Designing a minibinder against a putative N-6 DNA methylase

Target, a putative N-6 DNA methylase: MSNELIAIITEGNTERAIIDVLLAHDALKFNRQDMLQEEIIRCRNGKRFASQFLDKSFDRKIRVYRILDSRAENFNVPKAYERKISEVINLTTRPEIEILFILYHHDYQRYTNGNFAKPSIYVKDNYNDLNKVKSYQDNFDFWDQNFDMLISILKQYKSYHPNDETIADLLKD

Starting binder: NPEALLSALYKYASEYYKKHGKTKAGRKRYRKMFLRVPYYRMLLNRANGIVLDGDDDDDDLIAFAFSDDDQ

Here is the predicted structure of the unmutated complex.
């Protein structure tokens, strides 16, 4: 049982699917019972997040993980709610989360050394893993079926970005 | 208590996956059970005045979670 409640905030379905697969396989340092609402939260605005989710009493402080593609956006939590939050941490996967498919296909060096379209377009054009690249269902199926590779790929991404906080930092040791 | 019910449904889906997740049919049924719980939580949140940032992708999830495609 964590000393903190966990809030996972995602922008899109690919990220949500990946985190849900990791939760389903018990691969994270926490489980749904440790999470605010036991669910991933889709809320990019810190003020709305606070008013909708923090306007009640909690027995623990809340640690917020924001799953982002490349750029940290401001997440301005109103001062009245700041004491309920221990930390807001941005976990990045650059330049888009779809870089993980490029790692899966052993294309990372070719991709990063070349002059190709952004990862979501590259993945759509070069692989047949997904019917719809941003589909929650397709991403859940793919990563669920390839779970061992997902773990390996997240760690590989972290090794290429050692100074970033990434999804790999949430994995059980 | 609706919160306790939702938590129990997630737990049930997780146990189902442990037992049946090695087959394609089992994983498909697990996903359907699993995806219905976030939809019910969304309805509970709306009833409590909580509005999440949504986009058009939620309709695809609902369509899959409640589809009858057992074929």
């Amino acid at each position: 049982m964590s000393n903190e409640l966990i809030a996972i905030i995602t922008e899109g379905n690919t990220e949500r699917a990946i985190i849900d697969v990791l939760l389903a396989h018990d691969a994270l340092k926490f489980n749904r019972q440790d999470m605010l609402q036991e669910e991933i939260i889709r809320c990019r605005n810190g003020k709305r997040f606070a008013s909708q989710f923090l306007d009640k009493s909690f027995d623990r402080k809340i640690r917020v993980y924001r799953i982002l593609d490349s750029r940290a956006e401001n997440f301005n939590v109103p001062k009245a709610y700041e004491r309920k939050i221990s930390e807001v941490i941005n976990l990045t996967t650059r330049p888009e989360i779809e870089i993980l498919f490029i790692l899966y296909h052993h294309d990372y060096q070719r991709y990063t050394n070349g002059n190709f379209a952004k990862p979501s377009i590259y993945v759509k054009d070069n692989y047949n893993d997904l019917n719809k690249v941003k589909s929650y269902q397709d991403n859940f199926d793919f990563w669920d079926q390839n779970f061992d590779m997902l773990i390996s790929i997240l760690k590989q991404y972290k090794s290429y970005h050692p100074n970033d906080e990434t999804i790999a930092d949430l994995l059980k040791d | 208590n609706p919160e306790a019910l939702l938590s129990a449904l997630y737990k049930y889906a997780s146990e189902y996956y442990k037992k049946h997740g090695k087959t394609k049919a089992g994983r498909k049924r697990y996903r359907k059970m699993f995806l219905r719980v976030p939809y019910y939580r969304m309805l509970l949140n709306r009833a409590n005045g909580i509005v999440l940032d949504g986009d058009d992708d939620d309709d695809d999830l609902i369509a899959f979670a409640f589809s009858d495609d057992d074929q």

Every structure and binding effect described here is computed, not measured.

1. Could the binder edits Arg41Gln in helix 2 and Asp53Ile in a loop weaken the interaction? The starting design has no reliable pose, so its contacts are unknown. Result: Yes, binding is predicted to weaken. The mutant also lacks a reliable pose, leaving no contacts to explain the decline.

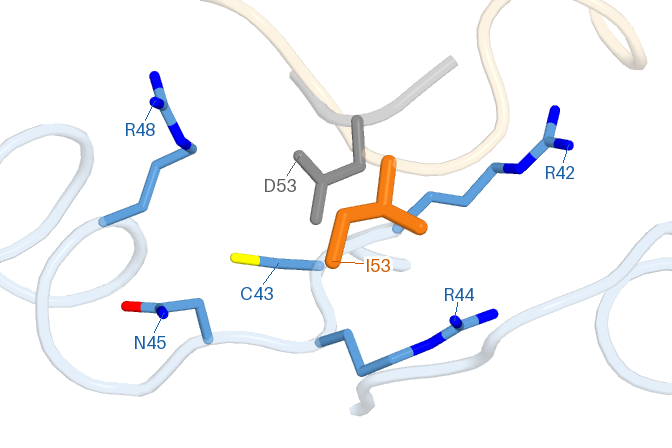
Asp53Ile near target Arg42, Arg44 and Arg48, with the old side chain gray, the new one orange and target residues blue. Throughout, dashed lines are the polar contacts of just the one model drawn; the discussion ignores those that don't recur across predictions.

2. What is the effect of Arg27Ile and Tyr30Phe, both in helix 2 of the unplaced starting design? Result: Unfavourable; predicted binding suffers. Making these side chains less polar yields no dependable pose, and the start remains the running best.

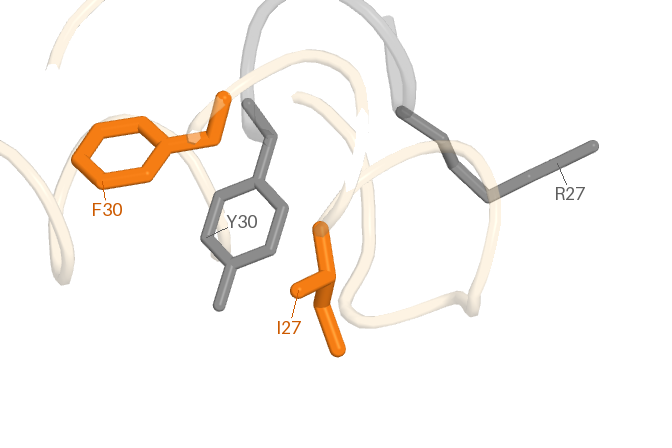
Arg27Ile and Tyr30Phe, with no target residue close enough to draw.

3. With Asn45Ser in helix 2 and Asp53Leu in a loop, neither site having known partners, should the binder keep, gain or lose binding? Result: It is expected to lose binding. Its placement stays uncertain, and so does the cause.

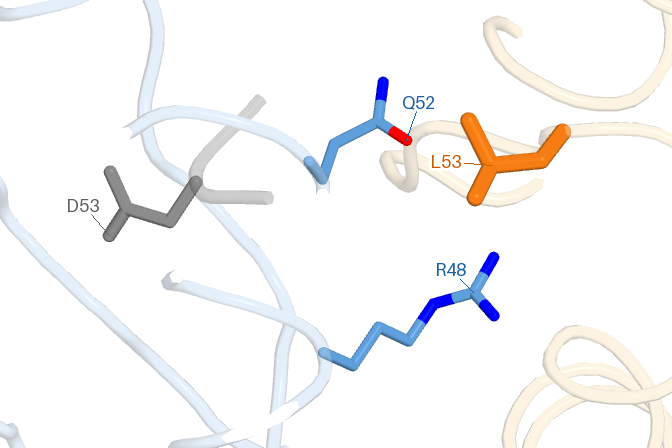
Asp53Leu near target Arg48 and Gln52.

4. Do Arg31Leu and Phe34Tyr, at helix 2 positions with no established contacts, weaken or strengthen the association? Result: They greatly strengthen predicted binding, and this mutant becomes the running best. Leu31 lies against target Tyr136 and Phe140, while Tyr34 packs and hydrogen-bonds with target Asp20 and Arg32. Leucine plausibly suits the aromatic patch and the new hydroxyl the charged one, but neither edit can be credited alone.

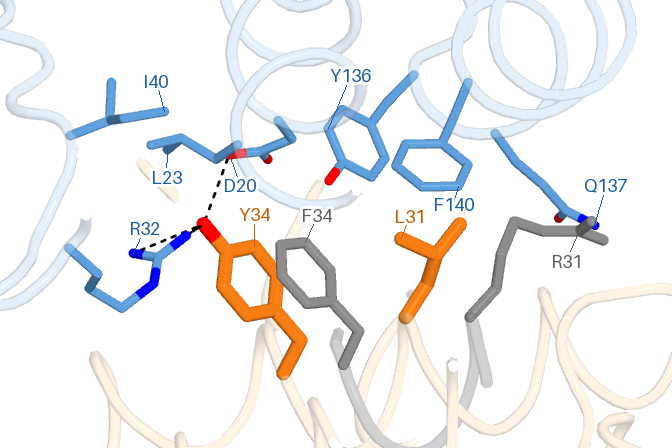
Arg31Leu and Phe34Tyr with target Asp20, Arg32, Tyr136 and Phe140.

5. Binder Leu35 in helix 2 rests on target Tyr136, and loop residue Asp57 grazes target Arg42. Do Leu35Val and Asp57Glu leave binding unchanged? Result: No, predicted binding goes down. Val35 keeps its partner and Glu57 forms a salt bridge with target Arg42, but binder Tyr34 loses its hydrogen bond to target Asp20, and binder Arg41 its bridge to target Glu39. These losses may outweigh the gains.

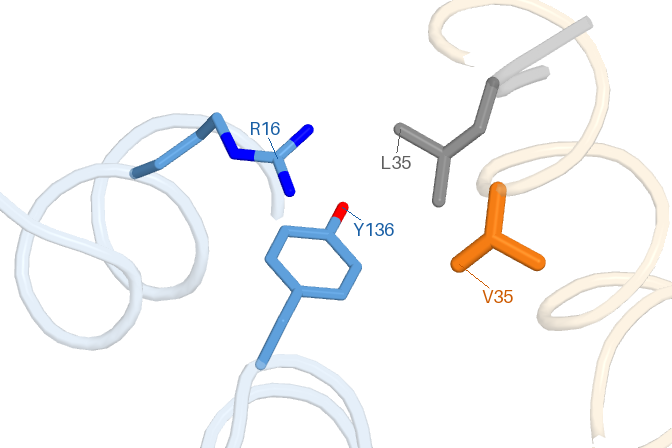
Leu35Val beside target Arg16 and Tyr136.

6. Binder loop residue Gly21 brushes target Asp144; in helix 2, Arg27 forms salt bridges with target Asp141 and Asp144, and Tyr30 meets target Phe140. Could Gly21Val, Arg27Lys and Tyr30Leu weaken the interaction? Result: Yes, predicted binding falls sharply. No reliable pose survives, perhaps because arginine's reach, the aromatic ring or glycine's backbone freedom is needed.

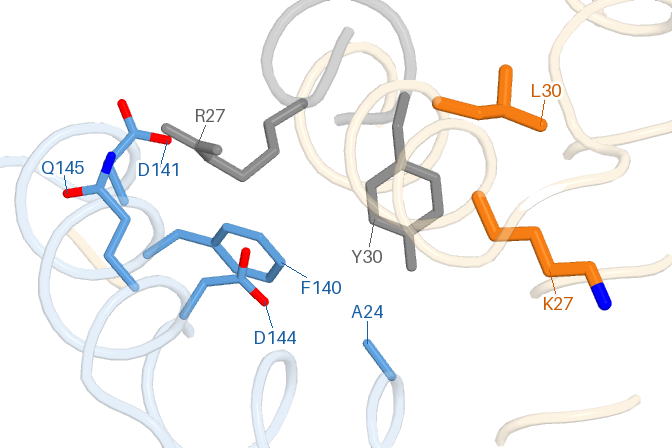
Arg27Lys and Tyr30Leu, overlaid on the earlier pose, near target Phe140, Asp141 and Asp144.

7. In binder helix 2, Lys28 skims target Gln137 and Tyr30 rests on target Phe140; loop residue Asp56 has no lasting partner. How do Lys28Arg, Tyr30Arg and Asp56Glu affect binding? Result: Unfavourably; modelled binding suffers. Arg28 pairs with target Asp141 and Glu56 with target Arg42, but Arg30 holds no contact and the binder shifts. The new salt bridges apparently cannot make up for the packing lost.

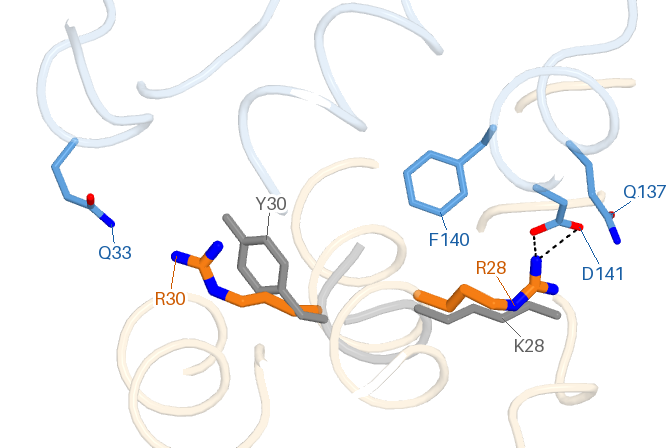
Lys28Arg and Tyr30Arg near target Gln137, Phe140 and Asp141.

8. Binder Gly21 lightly contacts target Asp144, Val37 in helix 2 grazes target Glu39, and loop residue Asp55 has no steady partner. With Gly21Tyr, Val37Tyr and Asp55Gln, is binding kept, gained or lost? Result: A large loss is predicted. The binder can no longer be placed reliably. The faint original contacts do not explain this, though the added bulk may be hard to accommodate.

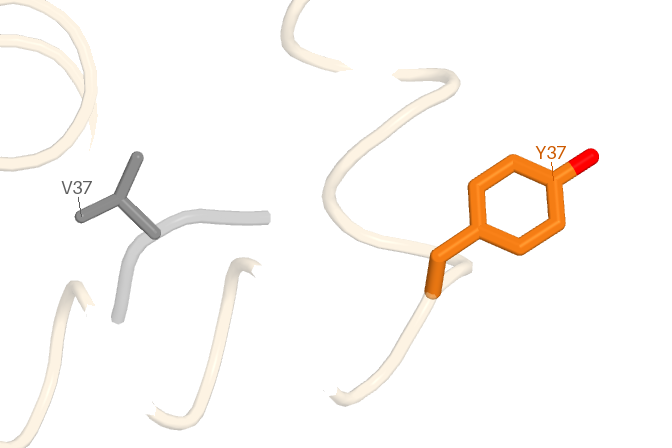
Val37Tyr, overlaid on the earlier pose, with no target residue close enough to draw.

9. Neither Asn1 at the binder's N-terminus nor Asp60 in helix 3 steadily touches the target. Do Asn1Ser and Asp60Glu weaken or strengthen the association? Result: They are predicted to strengthen it, and both join the running best. Ser1 stays free, while Glu60 hydrogen-bonds to target Asn13. Glutamate's extra reach may help, although contacts also change elsewhere.

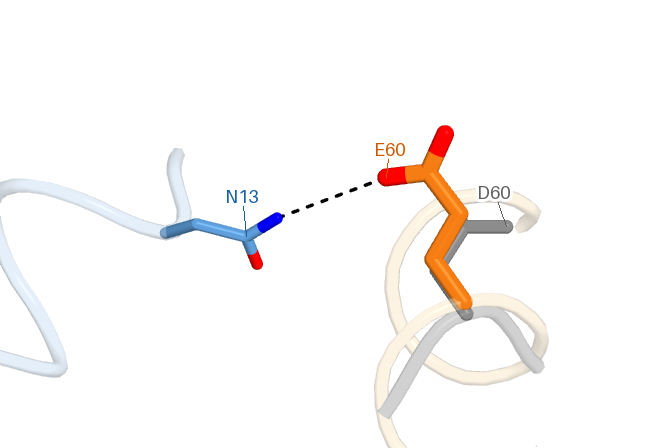
Asp60Glu beside target Asn13.

10. Binder Tyr34 hydrogen-bonds to target Asp20 and Arg32; in helix 3, Glu60 bonds to target Asn13 and Phe64 lies against target Gln137. Do Tyr34Trp, Glu60Phe and Phe64Leu leave binding unchanged? Result: No, computed binding drops steeply. The pose becomes uncertain, possibly because the hydrogen-bonding hydroxyl and carboxylate are both gone.

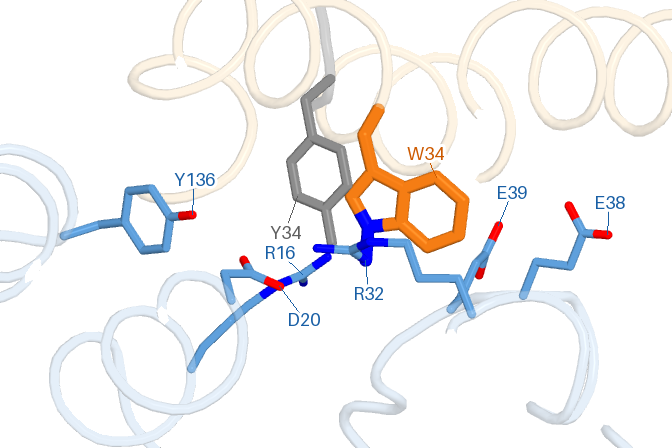
Tyr34Trp among target Asp20, Arg32 and Glu39.

11. Binder Lys24 in helix 2 brushes target Gln137 and Asp141, while Glu60 bonds to target Asn13. Could Lys24Asn and Glu60Asp weaken the interaction? Result: Yes, it is predicted to weaken greatly. Neither new residue keeps a steady contact, and binder Pro38 leaves target Glu39. The shorter side chains may simply fail to reach.

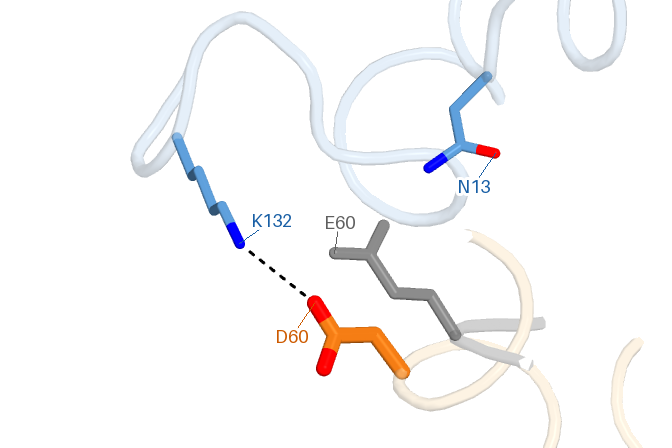
Glu60Asp near target Asn13 and Lys132.

12. Binder Leu35 sits against target Tyr136, and Asp57 now forms a salt bridge with target Arg42. What effect do Leu35Met and Asp57Asn have? Result: Unfavourable; predicted binding declines. Met35 keeps the same partner, but Asn57 disengages. Losing the charge may be responsible, though methionine could also fit less well.

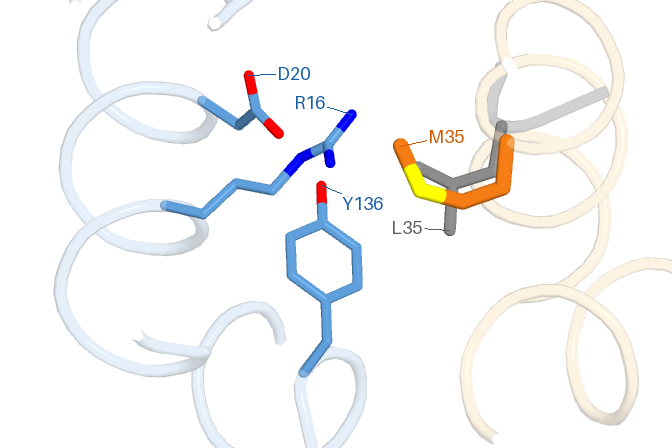
Leu35Met near target Arg16, Asp20 and Tyr136.

13. In binder helix 2, Pro38 touches target Glu39 and Met42 has no stable partner; loop residue Leu52 rests on target Gln52. Should Pro38Arg, Met42Gln and Leu52Asp keep, gain or lose binding? Result: A large gain is predicted, and all three enter the running best. In a shifted pose, Arg38 forms a salt bridge with target Asp20 and packs against target Glu39, Tyr136 and the like-charged Arg16. Asp52 meets target Phe53, while Gln42 stays free. The new bridge and a helix relieved of proline may both help, but no edit is tested alone.

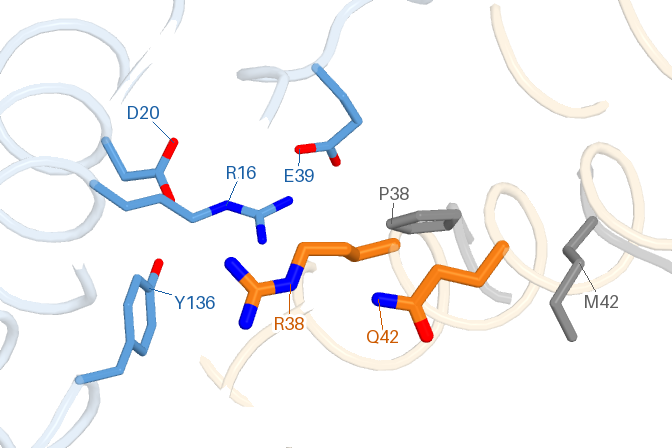
Pro38Arg and Met42Gln with target Arg16, Asp20, Glu39 and Tyr136.

14. In binder helix 1, Ser7 hydrogen-bonds to target Glu38, and Tyr17 touches target Ala24 and hydrogen-bonds to target His25 and Asp144. Do Ser7Asn and Tyr17Leu weaken or strengthen the association? Result: They severely weaken modelled binding. No dependable pose remains, perhaps because leucine lacks tyrosine's ring and hydroxyl, or asparagine fits poorly in serine's place.

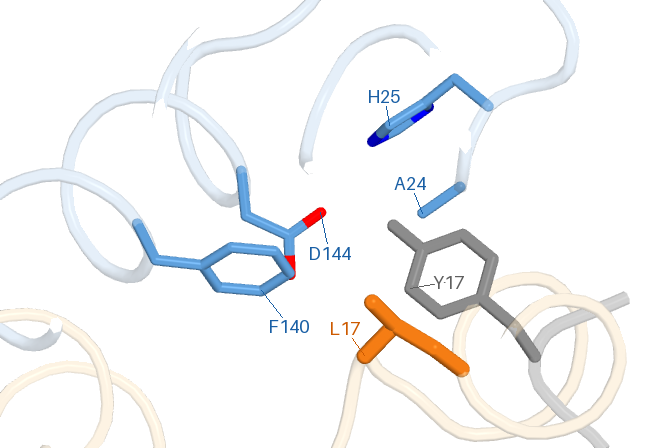
Tyr17Leu, overlaid on the earlier pose, near target Ala24, His25 and Asp144.

15. In the binder's loop, Asp55 forms a salt bridge with target Arg42, and Asp57 hydrogen-bonds to target Asn13 and the backbone of target Tyr136. Do Asp55Lys and Asp57Val leave binding unchanged? Result: Yes, predicted binding is about the same, and the edits are not kept. Lys55 only grazes target Arg42 and Val57 disengages. New bridges from binder Asp53 to target Arg42 and binder Asp56 to target Arg16 may compensate.

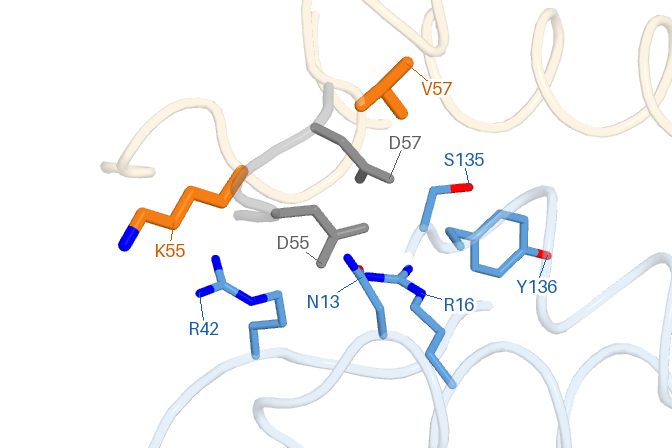
Asp55Lys and Asp57Val near target Asn13, Arg16, Arg42 and Tyr136.

The overall best is mutant 13, predicted to bind far better than the start. It carries Asn1Ser, Arg31Leu, Phe34Tyr, Pro38Arg, Met42Gln, Leu52Asp and Asp60Glu.

Final binder: SPEALLSALYKYASEYYKKHGKTKAGRKRYLKMYLRVRYYRQLLNRANGIVDDGDDDDDELIAFAFSDDDQ

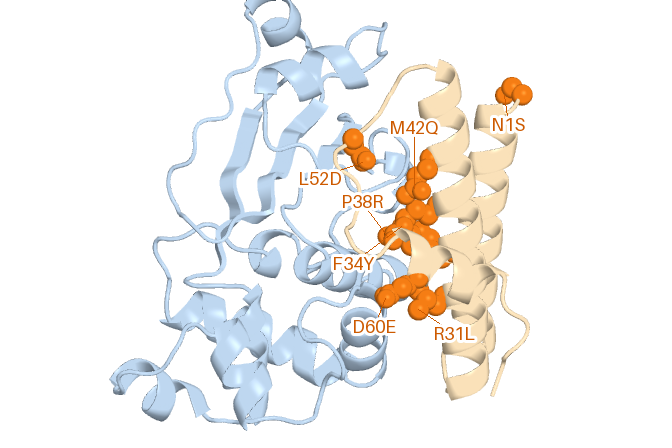
The final complex, with the target pale blue, the binder pale orange and side chains that differ from the start as orange spheres.

The predictions favour a binder whose helix 2 matches a mixed surface: hydrophobic Leu31 and aromatic Tyr30 against target Phe140, hydrogen-bonding Tyr34 at target Asp20 and Glu39, and positive Arg27 and Arg38 facing target Asp144 and Asp20 respectively. Helix 1 adds a small hydroxyl at Ser7, for target Glu38, and a ring with a hydroxyl at Tyr17, for target His25 and Asp144.

They also favour an acidic binder loop near target Arg42 and Arg48, although binder Asp55 and Asp57 can be replaced together at little predicted cost. Glutamate is the best-supported choice at binder position 60, despite having no steady contact in the final pose. Because edits come in groups, the cautions are tentative: avoid bulk at binder Gly21, shortening Lys24 or Glu60, and replacing Leu35 or the tyrosines at 17, 30 and 34. Extra salt bridges do not ensure better predicted binding when existing contacts are lost.